The PEP-CTERM sorting domain-containing protein from Catenovulum posed a problem of mixed chemistry. The site lay mostly on β-strands, where aromatic and aliphatic side chains sat among acidic ones, so a binder had to cover greasy surface while accommodating nearby charges.

Target sequence: MKVLNKRIGACAPLVLAASLFWHQSASAGLINNDFANEFDHWNGEVVSYNYLADMDNVASGDITASYVDNFSTSAGSATLTTSFDDENDYWSVVLFQDFTFDIIAPSNSLTLSLDVSYSLTDDFFDYAFVELLDLDDNLAAIDLTSGGAFDVTDWSGVNASIQFGVIDGDFDVFDSITISNLTITETTTDVPEPTSVALLLSGLLLLARQRWLGKTATSANNHTHNKVGV

Starting nanobody (VHH): QVQLQESGGGLVQPGGSLRLSCAASGSTIRLSIIGWYRQAPGKQREPVAISFPGDYTFYAEPVKGRFTISRDNAQNKVYLQMNSLKPEDTAVYYCWLLPRGSSSSSWGQGTQVTVSS

The predicted pose of the binder on its target:
Amino acid sequence: MKVLNKRIGACAPLVLAASLFWHQSASAGLINNDFANEFDHWNGEVVSYNYLADMDNVASGDITASYVDNFSTSAGSATLTTSFDDENDYWSVVLFQDFTFDIIAPSNSLTLSLDVSYSLTDDFFDYAFVELLDLDDNLAAIDLTSGGAFDVTDWSGVNASIQFGVIDGDFDVFDSITISNLTITETTTDVPEPTSVALLLSGLLLLARQRWLGKTATSANNHTHNKVGV
Amino acid sequence: QVQLQESGGGLVQPGGSLRLSCAASGSTIRLSIIGWYRQAPGKQREPVAISFPGDYTFYAEPVKGRFTISRDNAQNKVYLQMNSLKPEDTAVYYCWLLPRGSSSSSWGQGTQVTVSS
Repeated sequence: MKVLNKRIGACAPLVLAASLFWHQSASAGLINNDFANEFDHWNGEVVSYNYLADMDNVASGDITASYVDNFSTSAGSATLTTSFDDENDYWSVVLFQDFTFDIIAPSNSLTLSLDVSYSLTDDFFDYAFVELLDLDDNLAAIDLTSGGAFDVTDWSGVNASIQFGVIDGDFDVFDSITISNLTITETTTDVPEPTSVALLLSGLLLLARQRWLGKTATSANNHTHNKVGV
Repeated sequence: QVQLQESGGGLVQPGGSLRLSCAASGSTIRLSIIGWYRQAPGKQREPVAISFPGDYTFYAEPVKGRFTISRDNAQNKVYLQMNSLKPEDTAVYYCWLLPRGSSSSSWGQGTQVTVSS
């Protein structure tokens, strides 16, 4: 993967390069994956049970700032927490981003990596999940809940959603999930083409030919140059 | 306007099975959270089984291992297969739908399930 610092050229006229300086982490199409800008580009979804009305209510979309007890960031991590108050039980808390995976070269691979931790008060009633799904329903969803590294090479160019959730099946306390170190890494597999070797050999032959025609073309330089020794 | 129509309820003996169906119109279910709640007489409505996009599911503890939720995105339907039914499963069962990005959910009218000898 190219280092973004190399693209920070000295040239001021590249507005696209200035956009890359700003801020938003980007990881193979996923934006703000390190939560450095809190929940920018992330959508929340909260289902609450209202005790008096005896019914569920839902908030969804760009809502994380309105639900500060349920969505938080710290040190490059995002934490989702169920909660309750005198009026409501906020029993399902989900965070998601819809994005398109970058298209990668056919020889390259993609790896999605993340750390997942969770605290559930009752394993029978409560659970946490992390999932990658294909929005066009062409690929099977991947359960990421275990954390670690996942081969997502087949997801090149796919319209996807990554989603994290915590669900409290009884009404009493906090259940939480924390996501950190979420990255998608392209690994390049650059193999010298036979043509590149042929071009190198052709160049060496041309240099040798010049040495035969010119008196100064003596041996000393031919094989050393291969700068190709790099 | 979203509409949900449940079917498949009825009277069944303990140990029996029923399959509930919910047909959705006015919204697609593929990217929606969709599932089943129930309300027994004198009790509050409670979640039973909830399907999230990408086939992730939640089951309430009393039904885990006995009930299975499934989707048919092409027909815009969700099902609840209820096996090993007990008298405690007697309730009105409601289909519930939350479309992605919506600030409101929709409820069906309910279908009665009665488990009695």

Numbering ran sequentially along each chain, without an antibody scheme. All structures and verdicts on binding here were predicted, and none was measured.

In the starting model, the binder's CDR2 lay against target Y127, F129 and I167, and its CDR1 against target L135. CDR3 reached target V47, V58, F96 and D98, while framework residues met target Y49, D56 and W91. Each round tested one swap on the reference, the best design up to that point.

Round 1 made the CDR2 swap Y56F, which was far superior by the score and became the reference. The tyrosine had rested on target Y127 and F129; phenylalanine kept both and added I167. Binder P47 and F58 also gained contact with target W91, and the backbone of binder Y59 formed a hydrogen bond to target Y127. Removing the hydroxyl probably let the ring settle further into this hydrophobic patch.

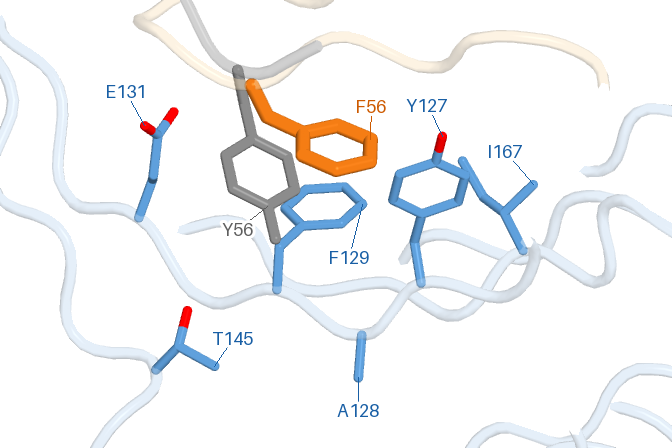
Y56F near target Y127, F129 and I167, with the old side chain gray, the new one orange and target residues blue. Here and below, any dashes link polar atoms that lie close in one sampled model; a bond that most other predictions lack is treated as absent in the text.

In round 2, F56I was predicted to be severely damaging. Isoleucine held only target F129, giving up Y127 and I167. Several contacts elsewhere disappeared, including binder P47 with target W91, although binder R30 gained a hydrogen bond to the backbone of target D134. Hydrophobicity alone seemed insufficient without a ring broad enough to span the patch.

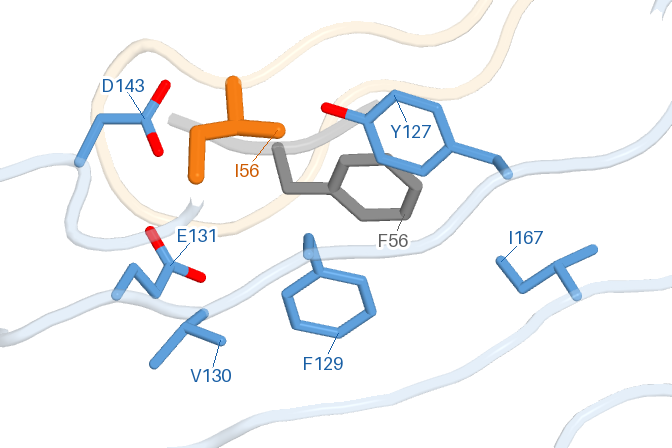
F56I beside target Y127, F129 and I167.

Round 3 tried R100N in CDR3, and the result was far inferior by the score. Arginine had lain against target F96, formed a salt bridge with target D98 and hydrogen-bonded to target S161. The variant could not be placed reliably, so its contacts were unknown. A short, neutral amide presumably lacked the necessary reach and charge.

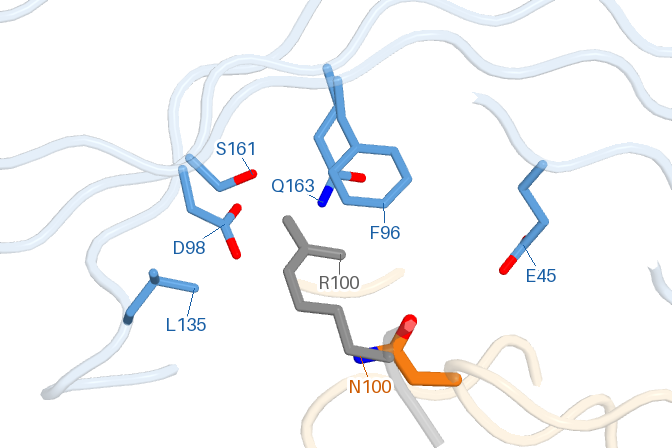
R100N with target F96, D98 and S161.

The CDR1 swap R30S, in round 4, was predicted to be advantageous and was carried forward. Arginine had touched target D137 and hydrogen-bonded to the backbone of target L135, whereas serine only grazed target L139. Meanwhile, binder R100 gained a hydrogen bond to target Q163. Shedding a long side chain may have let the binder sit better elsewhere.

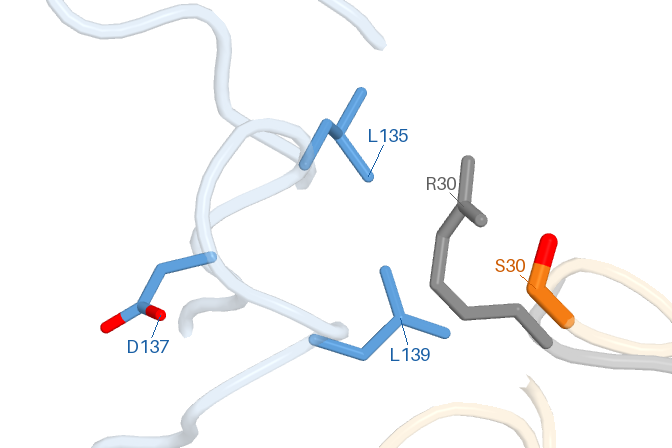
R30S near target L135, D137 and L139.

Round 5 introduced D55G in CDR2, which proved far inferior by the score. Glycine kept the backbone hydrogen bond to target E131 and removed a negative charge from beside that glutamate. However, the aspartate's packing against target A141 was lost, as was the bond from binder R100 to target Q163. These losses, perhaps with a looser loop, apparently outweighed any relief of repulsion.

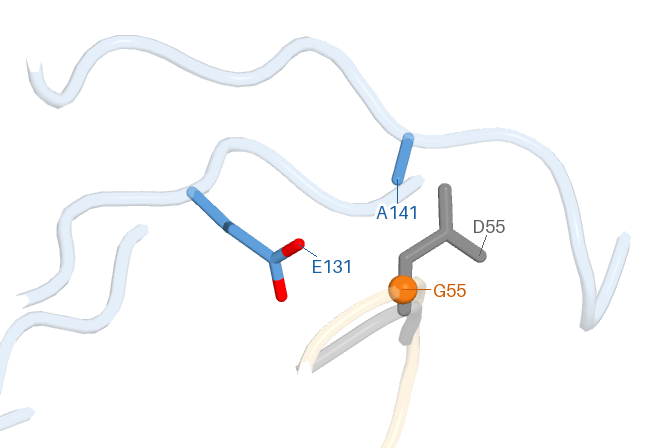
D55G beside target E131 and A141.

P53Y, also in CDR2, was predicted in round 6 to be highly damaging. Proline had made a backbone hydrogen bond to target Q163; tyrosine instead pressed against target E131, L133 and Q163, and the binder shifted. Two backbone hydrogen bonds appeared elsewhere, but binder Y37, P47 and F52 lost their packing with target D56, W91 and F129, respectively. The rigid ring probably levered the binder out of position.

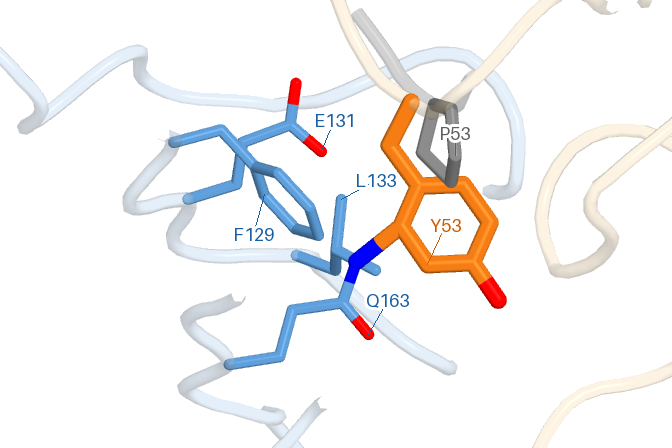
P53Y among target E131, L133 and Q163, with the old binder laid onto the new pose.

Round 7 tested P53L, and the score judged it far inferior. Leucine retained the backbone bond to target Q163 and added contacts with target L133 and L139. Yet binder F52 came off target F129, binder W96 came off target V58, and binder S102 lost its backbone bond to target S60. Making room for the branched side chain seemed to cost more than its local packing returned.

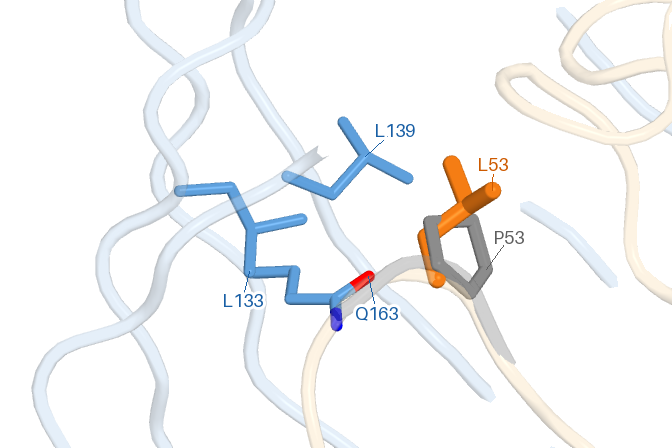
P53L with target L133, L139 and Q163.

With L31V in CDR1, round 8 gave a design inferior by the score. Both side chains rested on target L139, and the contacts did not explain the difference.

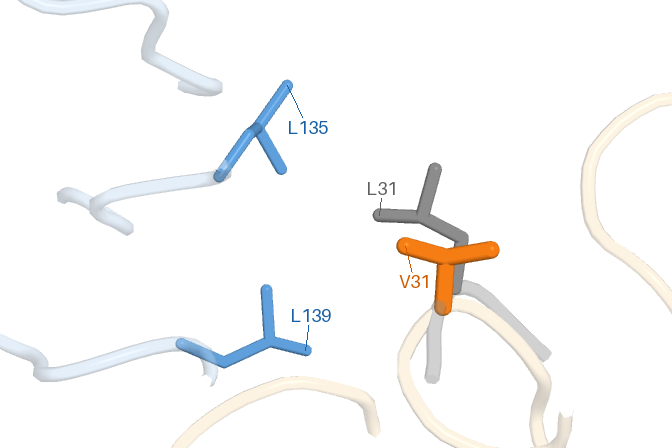
L31V near target L135 and L139.

Round 9 brought I33W, a CDR1 swap predicted to be strongly damaging. Isoleucine had packed against target E45; tryptophan also hydrogen-bonded to it and reached target V47 and V94. At the same time, binder W96 and S105 lost target V58, and binder S102 lost its bond to target S60. The large indole probably crowded CDR3 away from that strand.

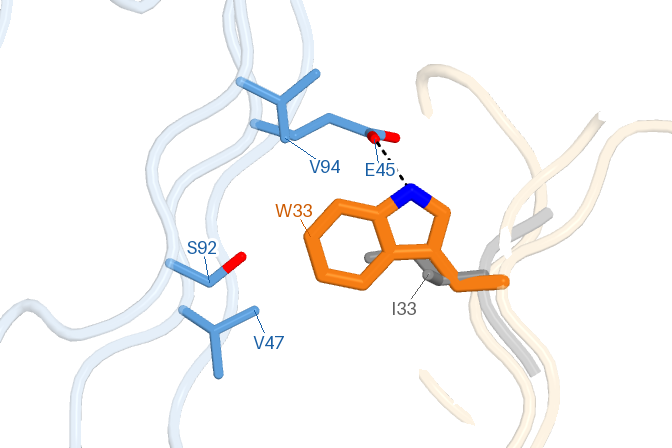
I33W among target E45, V47 and V94.

In round 10, the CDR2 swap G54A came out far inferior by the score. Glycine had lightly brushed target E131, L133, L139 and A141, and the alanine variant yielded no trustworthy complex. There may have been no room for even a methyl group, or the loop may have needed a backbone shape that favors glycine.

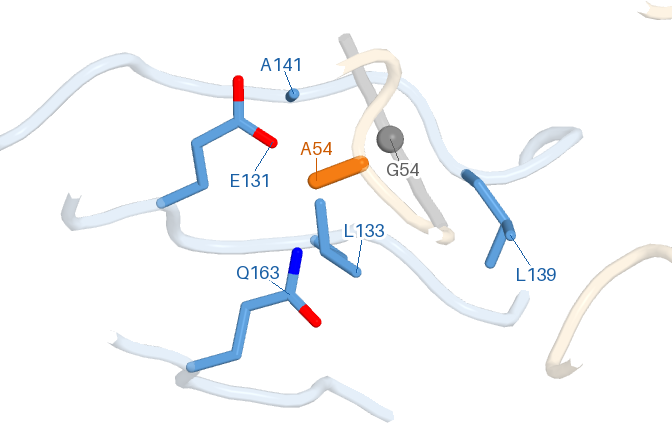
G54A laid onto the earlier design's pose, near target E131, L133, L139 and A141.

R100V followed in round 11 and was predicted to be severely damaging. The reference arginine engaged target F96, D98, S161 and Q163, but with valine the binder's placement became uncertain. Valine's side chain could offer neither a salt bridge nor hydrogen bonds, which likely accounted for the result.

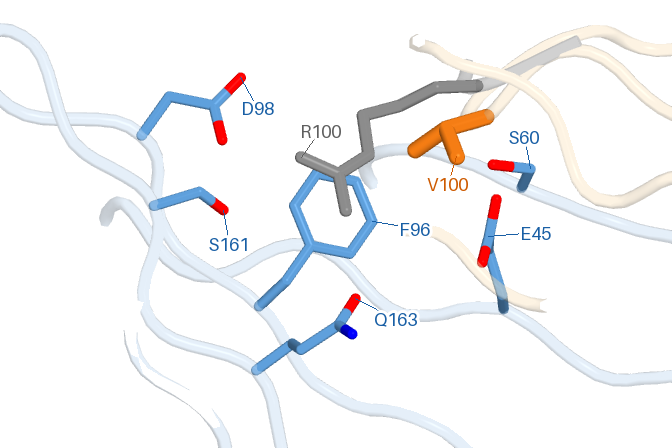
R100V laid onto the earlier design's pose, with target F96, D98, S161 and Q163.

Round 12 made the CDR3 swap L98F, which was superior by the score and joined Y56F and R30S in the reference. By this stage leucine had packed only against target V58, while phenylalanine covered target E45, V47, V58, A59 and S60. Its flat ring appeared well suited to lying across two strands, and no contacts elsewhere were lost.

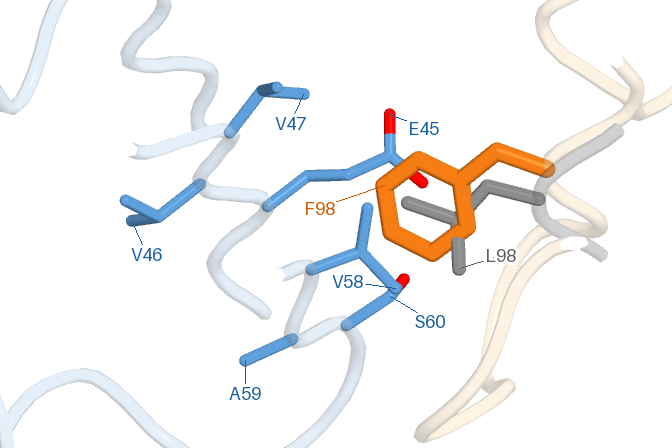
L98F with target E45, V47, V58, A59 and S60.

For round 13 the swap was S102H in CDR3, predicted to be very damaging. Serine had shared a backbone-to-backbone hydrogen bond with target S60, which histidine merely skimmed. The salt bridge from binder R100 to target D98 also vanished, along with the contact between binder P47 and target W91. The larger side chain may have displaced the loop.

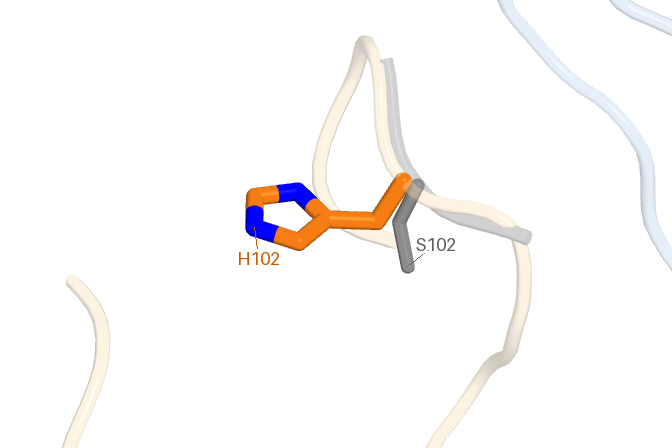
S102H, with no target residue close enough to be drawn.

Round 14 tried R100I, far inferior to the reference by the score. No dependable pose emerged to compare with the arginine's contacts at target F96, D98, S161 and Q163. Together with asparagine and valine, this suggested that neither polarity nor hydrophobic bulk could stand in for a long, positively charged side chain.

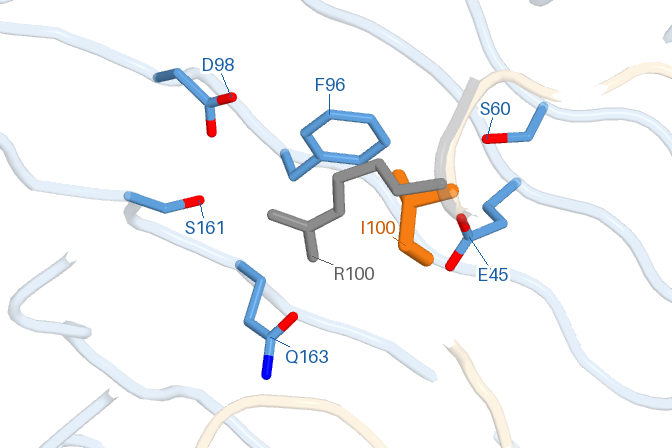
R100I laid onto the earlier design's pose, near target F96, D98, S161 and Q163.

In round 15, P53M was predicted to be tolerated, with no clear gain, and the reference stood. Methionine kept the backbone bond to target Q163 and reached target L133 and L139, while binder L31 lost its contact with the latter. Unlike tyrosine and leucine, it left binder F52 on target F129. A flexible, unbranched chain may have fitted more easily, though this round also differed in having L98F present.

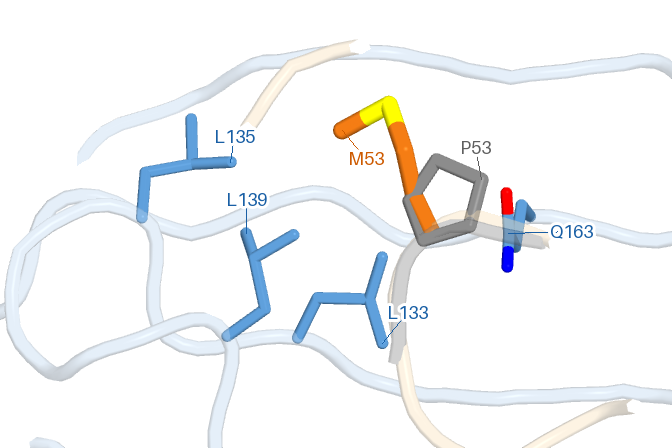
P53M beside target L133, L139 and Q163.

Y59W in CDR2 came out about level by the score in round 16 and was not kept. Both residues hydrogen-bonded to target Y127 through the backbone, which probably made the choice of ring unimportant.

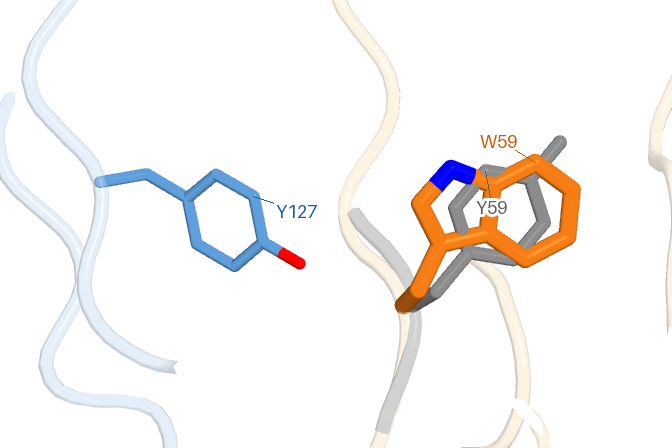
Y59W next to target Y127.

The best design overall carried R30S, Y56F and L98F. It was far superior to the start by the score, and its interface was predicted with confidence.

Final sequence: QVQLQESGGGLVQPGGSLRLSCAASGSTISLSIIGWYRQAPGKQREPVAISFPGDFTFYAEPVKGRFTISRDNAQNKVYLQMNSLKPEDTAVYYCWLFPRGSSSSSWGQGTQVTVSS

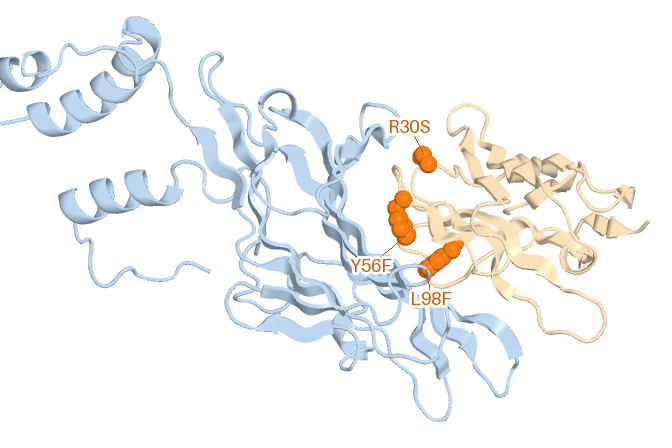
The whole final complex, with the target pale blue, the binder pale orange and the side chains changed by R30S, Y56F and L98F as orange spheres.

Against this target, the predictions favored aromatic rings over the strands: binder F52, F56 and F58 on the patch formed by target W91, Y127, F129 and I167, and binder F98 across target V47 and V58. They favored arginine at binder position 100, paired with target D98 and hydrogen-bonded to target S161 and Q163. They also preferred small residues at binder S30, G54 and S102, retention of binder L31, I33 and D55, and proline or methionine at binder position 53.

The changes they disfavored included replacing binder R100 with a shorter neutral residue, removing the ring at binder position 56, and enlarging binder G54 or S102. Added bulk at binder positions 33 and 53 was also disfavored when its new contacts came at the expense of existing CDR2 packing or the hold of CDR3 on target V58 and S60.